Mutations in a nanobody designed against the ascorbate-specific PTS system EIIA component

The target was the ascorbate-specific PTS system EIIA component from Eubacteriales.

Target sequence: MLFKDIVDAKRCAFFNDAADWRDAIRKSCIPLKKTGCATADYEERIIQCVEEFGPYIVIVPGLAIPHSTKGSPGVTQTAIAFTKFEKPVSFDPADREKDATLFFTLAAVDDEKHLENMRQLFTILSDGQILEQLSHVKSEDDLLELDKALSRMPFV

Starting nanobody, numbered sequentially along the chain: QVQLVESVGGLVQPGDSLRLSCAASGPDFILKAMAWFRQVPGKEREFVSHINVLGGAKYADSVEGRFTISRDSAKRTVYLQMNTLAPEDTAAYYCAAVDWSPPYGGRPEFYDSWGQGTLVTVSS

Folding the sequences together gives this model.
């Protein structure tokens, strides 16, 4: 399912930390750059959006979904990447609820595939047990084990 | 195209509580961020609260600590629990929806689906 597809496509990465939230966004785009889905133009656009609008990409404490609100420069394929940091990345030093360790980076050129990817992603992430298990993932093998559990989930 | 229907509001006394609900129909509720706005006649719509697709919430300063927004994906419903109501909370309350991640959730122009509104009156 989703996590196996990410691992098979080589769209995941694991780091100990990031220097700051800008570094975290750039690192979260590495799997997209390595697989030819996006260029550095995209990560710079995401950074510009966060500078302008604040950390809208932090969806709930612990989880960020890097994406642009102002176009997708350098994106050539619709894809999801997963990046995990062992140490929390701070997006707002005054607000620990804006810390994140789990990053799902979205790139889109095909609206239908992008909507399907988002439906899968948000169905999965709405399960608090899955988010808890993701917080313990340290490797591709861990992510593949979690993917096996998804085959038993009801779809909404 | 999401269609939104608010519950019946009401007339309450200062200090009372009231819960509003907003039932959503149409595709992709899981992909919608939801909000409540309110409007007093002669004034512009005022942001009340926002809830994103995973339950992250924001509140206007005037209601934070008193109001709670929540969502139930199985029932396709958003709720606004309003506690410690005061006369200044008297307004028409509107449910609104938008695609999952607006850059800033406090502006009415970001929302593309709206309910008909429901009146809440707090007696003085």
């Amino acid at each position: 399912m989703l996590f196996k597809d990410i691992v098979d496509a080589k769209r995941c990465a694991f780091f100990n930390d990031a220097a700051d939230w800008r570094d975290a966004i750039r690192k979260s785009c590495i799997p997209l750059k390595k697989t030819g889905c996006a260029t550095a133009d995209y990560e710079e656009r995401i950074i510009q959006c966060v500078e302008e609008f604040g950390p809208y990409i932090v969806i709930v404490p612990g989880l960020a979904i890097p994406h642009s609100t102002k176009g997708s420069p350098g994106v050539t394929q619709t894809a999801i990447a997963f990046t995990k940091f062992e140490k929390p990345v701070s997006f707002d030093p005054a607000d620990r609820e804006k810390d994140a360790t789990l990053f799902f980076t979205l790139a889109a050129v095909d609206d239908e595939k992008h909507l399907e990817n988002m439906r899968q992603l948000f169905t999965i992430l709405s399960d608090g047990q899955i988010l808890e298990q993701l917080s313990h993932v340290k490797s591709e093998d861990d992510l593949l084990e979690l993917d096996k559990a998804l085959s038993r989930m009801p779809f909404v | 195209q999401v269609q939104l229907v608010e519950s019946v509001g009401g007339l309450v006394q200062p200090g009372d509580s009231l819960r509003l609900s907003c039932a959503a129909s149409g595709p992709d509720f899981i992909l919608k961020a939801m909000a409540w706005f309110r409007q007093v006649p002669g004034k512009e719509r005022e942001f009340v609260s926002h809830i994103n697709v995973l339950g992250g919430a924001k509140y206007a300063d005037s209601v934070e600590g008193r109001f709670t927004i929540s969502r139930d994906s199985a029932k396709r419903t958003v709720y606004l629990q309003m506690n410690t109501l005061a006369p200044e909370d008297t307004a028409a309350y509107y449910c609104a929806a938008v695609d999952w991640s607006p850059p800033y959730g406090g502006r009415p122009e970001f929302y593309d689906s709206w309910g008909q509104g429901t009146l809440v009156t707090v007696s003085s």

All structures and outcomes described here are computed predictions, and none was tested by experiment.

1. The first mutant, S101F+P103R, altered CDR3 of the starting design, which served as the initial parent. Binder Ser101 had hydrogen-bonded to target His67, and Pro103 had rested against target Phe53 and Thr69. Introducing the pair was predicted to lower binding sharply. No reliable bound arrangement emerged. Phenylalanine cannot supply serine's hydrogen bond, and arginine replaces a rigid ring with a flexible, charged chain, so either could have been responsible.

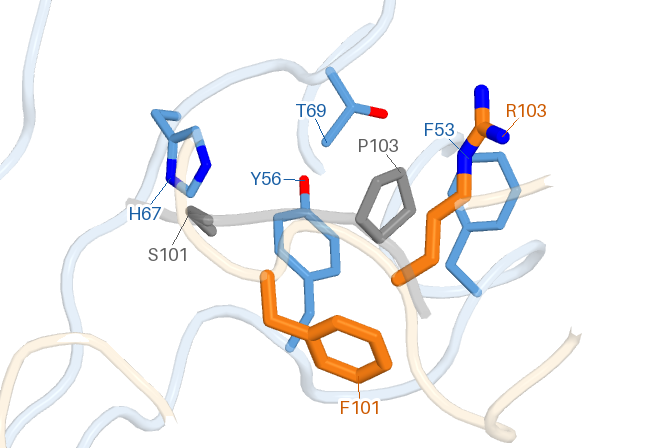
S101F+P103R near target Phe53, Tyr56, His67 and Thr69, with old side chains in gray, new ones in orange and target residues in blue. Each close-up shows one of several predicted models, with close polar atoms joined by dashes; the text follows the consensus of the predictions, so the two can differ.

2. V53M lengthened a CDR2 side chain that lay against Phe122, on a target helix. What the mutation did, in the model, was reduce binding. Met53 still touched Phe122, so no missing contact explained the decline. A compact, branched side chain may simply have fitted better.

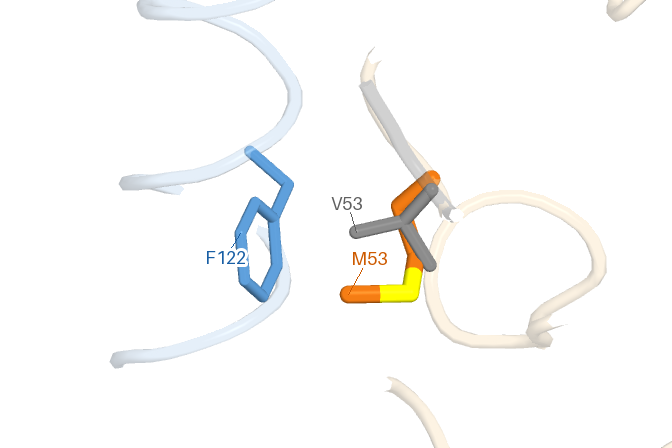
V53M beside target Phe122.

3. L54E+P103L changed CDR2 and CDR3 together. Binder Leu54 had nestled among target Ile59, Phe122, Leu125 and Ser126, while Pro103 met Phe53 and Thr69. Given these mutations, the mutant was expected to fall far short of the parent in binding. The model could not place it with confidence. Burying a carboxylate in such oily surroundings was probably costly, although losing the proline may also have mattered.

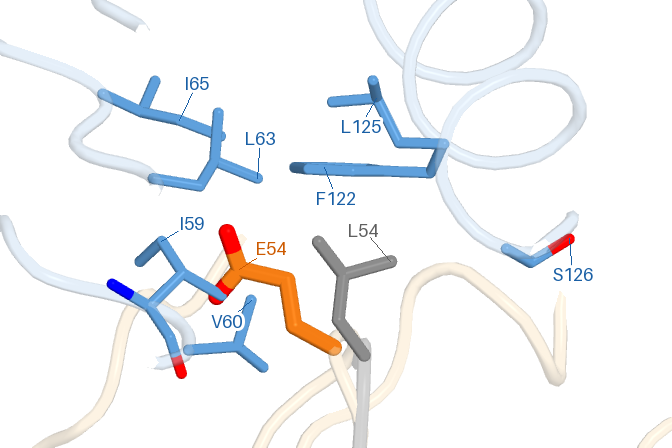
L54E, laid onto the parent's pose, among target Ile59, Val60, Phe122, Leu125 and Ser126.

4. V53I+L54V shifted a methylene group between the adjacent binder residues that touched target Phe122, of which Leu54 also reached Ile59, Leu125 and Ser126. In this binder, the exchange greatly reduced predicted binding. The docking became uncertain even though both side chains remained aliphatic. Shape therefore seemed to matter, with valine perhaps too short at 54 or isoleucine too large at 53.

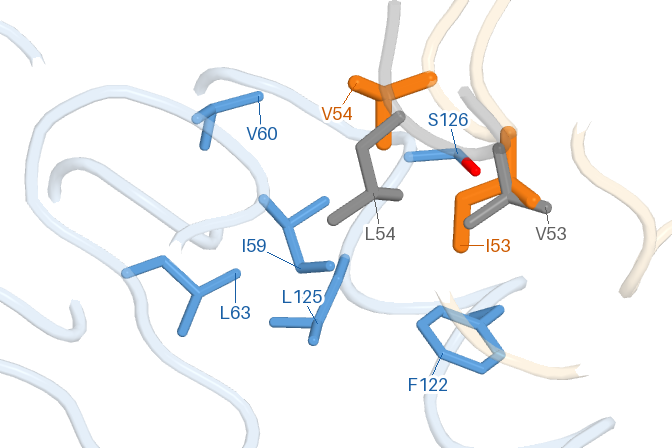
V53I+L54V facing target Ile59, Phe122, Leu125 and Ser126.

5. I30L+L54G replaced Ile30 in CDR1, which leaned on target Phe122, and removed the Leu54 side chain from between that helix and the Ile59 loop. Introducing both lowered computed binding severely. Again there was no dependable model of the complex. Glycine would leave a hydrophobic cavity unfilled, consistent with the other Leu54 replacements, but each of those mutants, like this one, carried a second mutation.

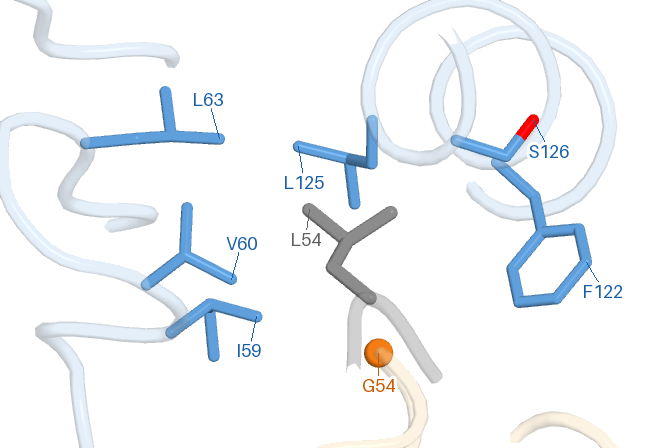
L54G with target Ile59, Val60, Phe122 and Leu125.

6. N52W substituted a CDR2 asparagine that hydrogen-bonded to the backbone of target Ile59. Its predicted effect was a drastic reduction in binding. The nanobody no longer found a well-defined position on the target. The bulky indole probably could neither fit against this loop nor reproduce the amide's bond.

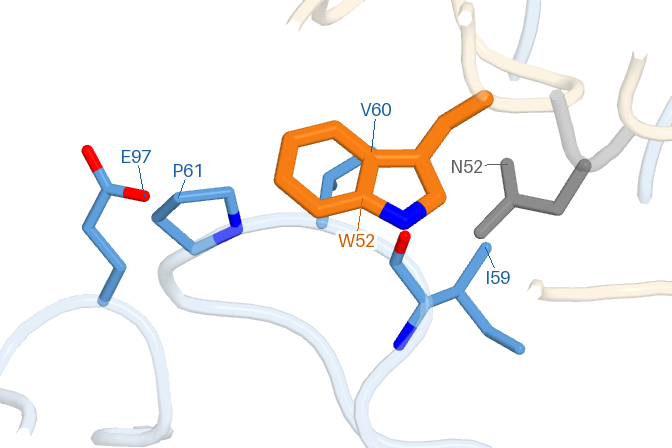
N52W beside target Ile59, Val60, Pro61 and Glu97.

7. W100L+S101D changed neighbouring CDR3 residues. Trp100 had spanned target Ile65, His67, Leu106, Met118 and Phe122, and Ser101 had bonded to His67. The mutant was expected to bind far less well than the parent. Leu100 retained only Met118 and Phe122, and Asp101 lay against Thr69 without the histidine bond. New contacts, from binder Asn52 to target Ile59 and binder Phe110 to target Phe53, evidently did not compensate. Both the smaller hydrophobic surface and the missing bond were plausible causes.

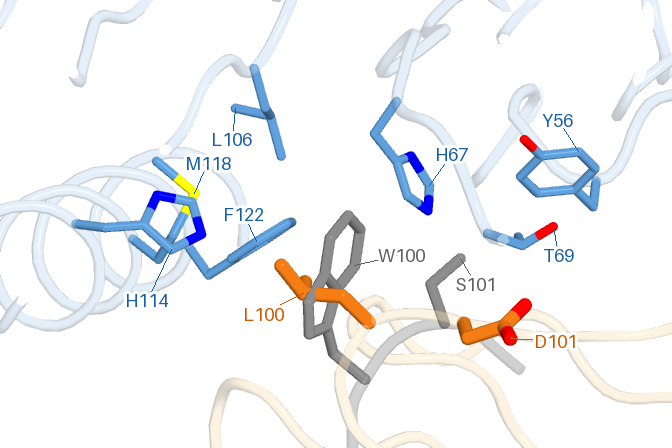
W100L+S101D near target His67, Thr69, Leu106, Met118 and Phe122.

8. G105Y+F110Y placed tyrosines at CDR3 positions that had made no consistent contact with the target. In this binder, the pair boosted predicted binding, and the mutant became the parent. Tyr105 stayed clear of the target, and Tyr110 only grazed target Phe53. However, the unchanged binder Tyr104 now packed against Phe53 and hydrogen-bonded to the backbone of target Glu52. The benefit thus appeared indirect, perhaps through a reshaped loop, and could not be assigned to either mutation alone.

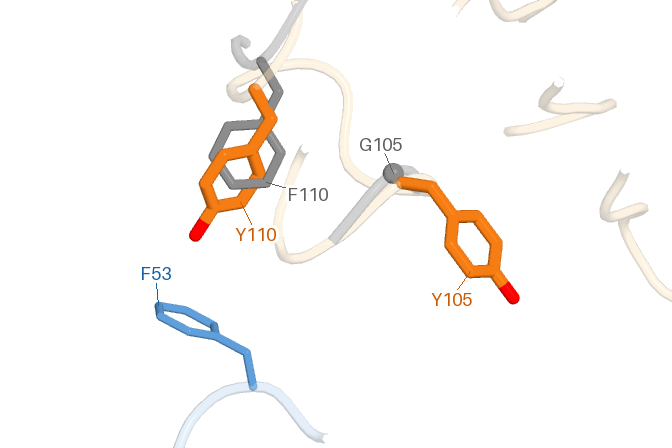
G105Y+F110Y in the vicinity of target Phe53.

9. V53M was applied to the new parent, in which Val53 still touched target Phe122. Introducing it was predicted to lower binding steeply. Met53 kept that contact, but the bonds from binder Ser101 to target His67 and from binder Tyr104 to the target Glu52 backbone disappeared. The longer side chain may have nudged the whole nanobody, with consequences as far away as CDR3.

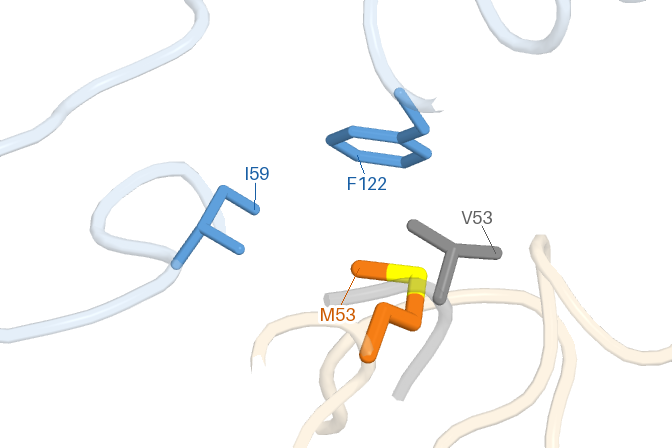
V53M near target Ile59 and Phe122.

10. A33S added a hydroxyl to a CDR1 residue with no persistent target contact. What it did was boost modelled binding, and it was carried into the parent. Ser33 made no lasting contact either, so the interface offered no explanation. Better support of the binding loops from within the nanobody was one possibility.

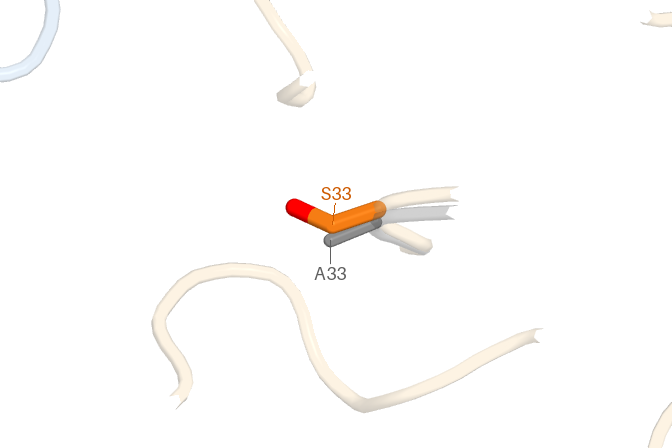
A33S, with no target residue close enough to be drawn.

11. W100F reduced the ring system that reached target Ile65, His67, Leu106, Met118 and Phe122. Given this mutation, binding was expected to fall short of the parent's. Like leucine before it, Phe100 held only Met118 and Phe122, and binder Ser101 lost its bond to His67. The full indole seemed necessary to reach from the helix to the Leu106 strand and to hold its neighbour in place.

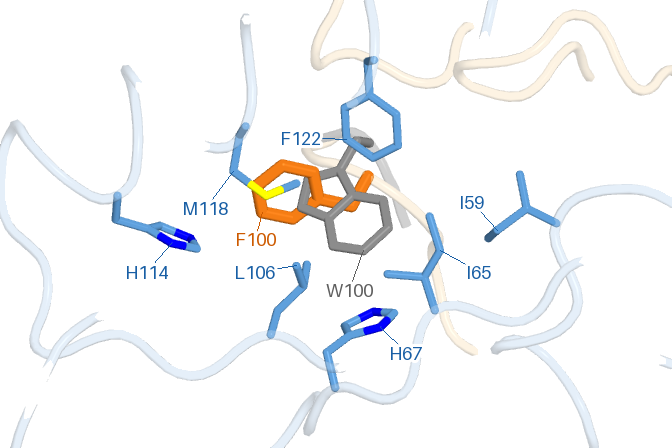
W100F among target Ile65, His67, Leu106, Met118 and Phe122.

12. Y104Q replaced the CDR3 ring lying against target Phe53. In this binder, the mutation cut predicted binding heavily. No trustworthy bound structure was obtained. A flexible, polar amide was presumably a poor cover for the nonpolar face of phenylalanine.

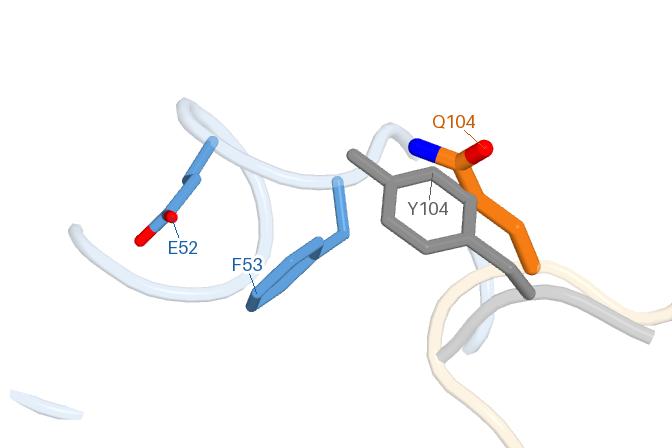
Y104Q beside target Glu52 and Phe53.

13. G56Y added a side chain in CDR2 where glycine had just brushed target Val60. Introducing it left computed binding about the same, and the parent was retained. Tyr56 packed against target Val60 and Pro61 and hydrogen-bonded to Glu97. These gains may have been offset by desolvation or by the loss of glycine's backbone freedom.

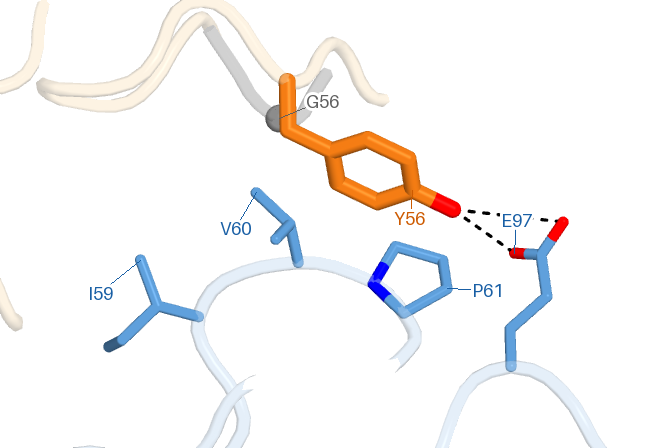
G56Y near target Val60, Pro61 and Glu97.

14. G56Y+V98G combined the same replacement, beside target Val60, with removal of a CDR3 valine that had no regular target contact. Together they raised predicted binding, and both passed into the parent. Tyr56 made the same contacts as before, while Gly98 remained off the interface. Since G56Y alone had been neutral, the gain pointed to V98G, by itself or in concert with the tyrosine. Glycine may have let CDR3 settle more easily, but the contacts did not show this.

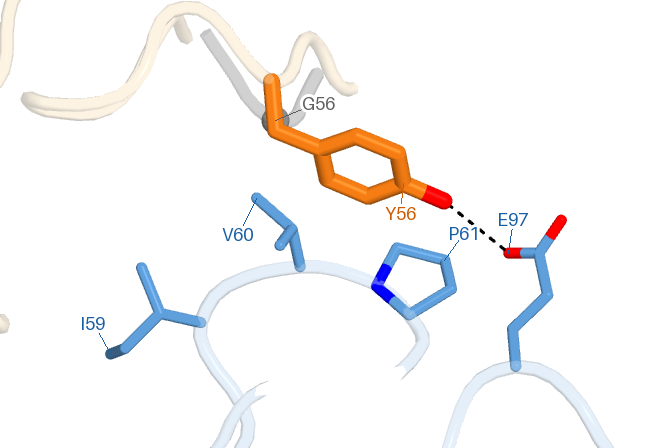
G56Y in the double mutant, with target Val60, Pro61 and Glu97.

15. Y104V exchanged the tyrosine against target Phe53 for a small branched residue. The mutant was expected roughly to equal the parent in binding, and was not adopted. Val104 only skimmed Phe53, while binder Pro103 picked up contact with target Thr69. An aromatic ring was thus dispensable here. The contrast with glutamine, although seen in an earlier parent, suggested that nonpolar character mattered more than size.

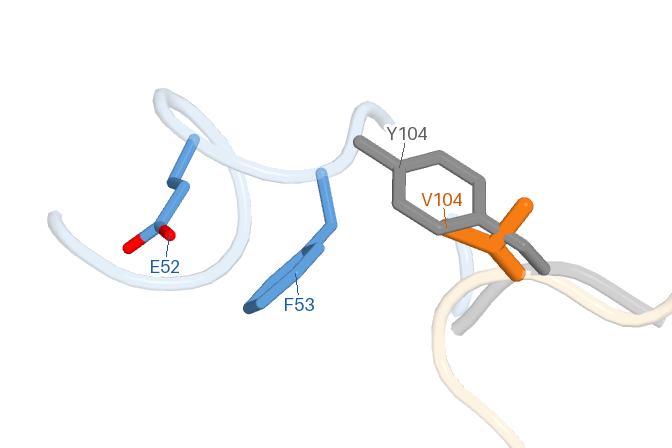
Y104V beside target Glu52 and Phe53.

16. Y56F removed the hydroxyl from the binder ring that covered target Val60 and Pro61 and bonded to Glu97. In this binder, the mutation did not appreciably alter predicted binding, and tyrosine was kept. Phe56 preserved the packing without the hydrogen bond. That bond probably contributed little, as is common where water competes for both partners.

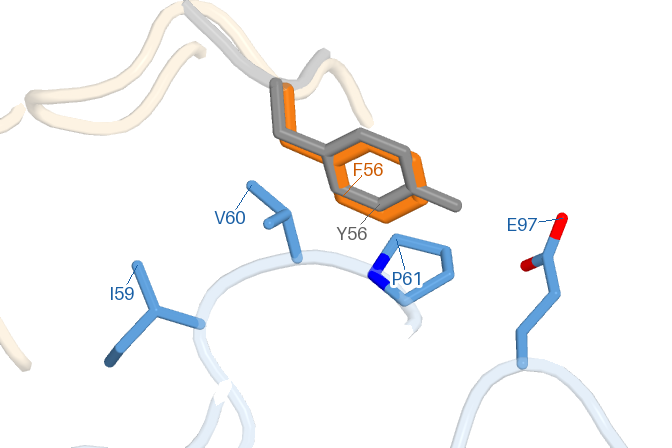
Y56F near target Val60, Pro61 and Glu97.

The best design overall was mutant 14, carrying A33S+G56Y+V98G+G105Y+F110Y. It had a confidently modelled interface and was predicted to bind far better than the starting nanobody.

Final sequence: QVQLVESVGGLVQPGDSLRLSCAASGPDFILKSMAWFRQVPGKEREFVSHINVLGYAKYADSVEGRFTISRDSAKRTVYLQMNTLAPEDTAAYYCAAGDWSPPYYGRPEYYDSWGQGTLVTVSS

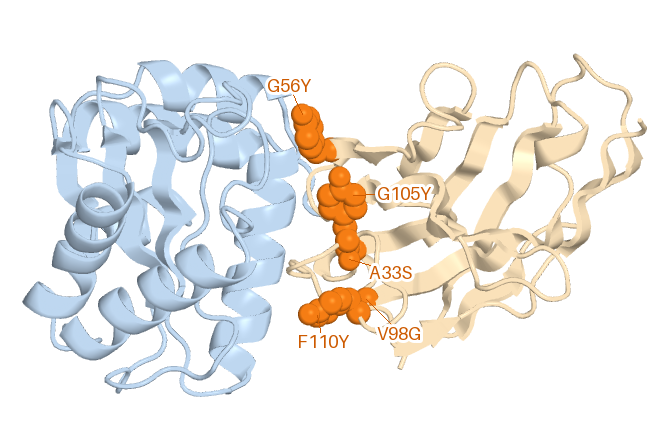
The final complex, with the target in pale blue, the binder in pale orange and side chains differing from the start as orange spheres.

The predictions favored a binder that surrounded target Phe122 with closely fitted hydrophobic side chains: Ile30, Leu31, Val53, Leu54 and, reaching on to Ile65, His67 and Leu106, the large indole of Trp100. Small polar residues supplied the hydrogen bonds, from binder Asn52 to the target Ile59 backbone and from Ser101 to target His67. Binder Asp28, never varied, formed a salt bridge with target Arg119. Target Phe53 was best covered by nonpolar groups, with proline at 103 and tyrosine or valine at 104, while position 56 accepted either tyrosine or phenylalanine.

The predictions disfavored methionine at 53, tryptophan at 52, smaller residues at 100 and glutamine at 104, as well as every double mutant that replaced Leu54, Ser101 or Pro103. They favored keeping the original contacts and adjusting the loop residues around them, since every improvement came from positions that had scarcely touched the target, if at all.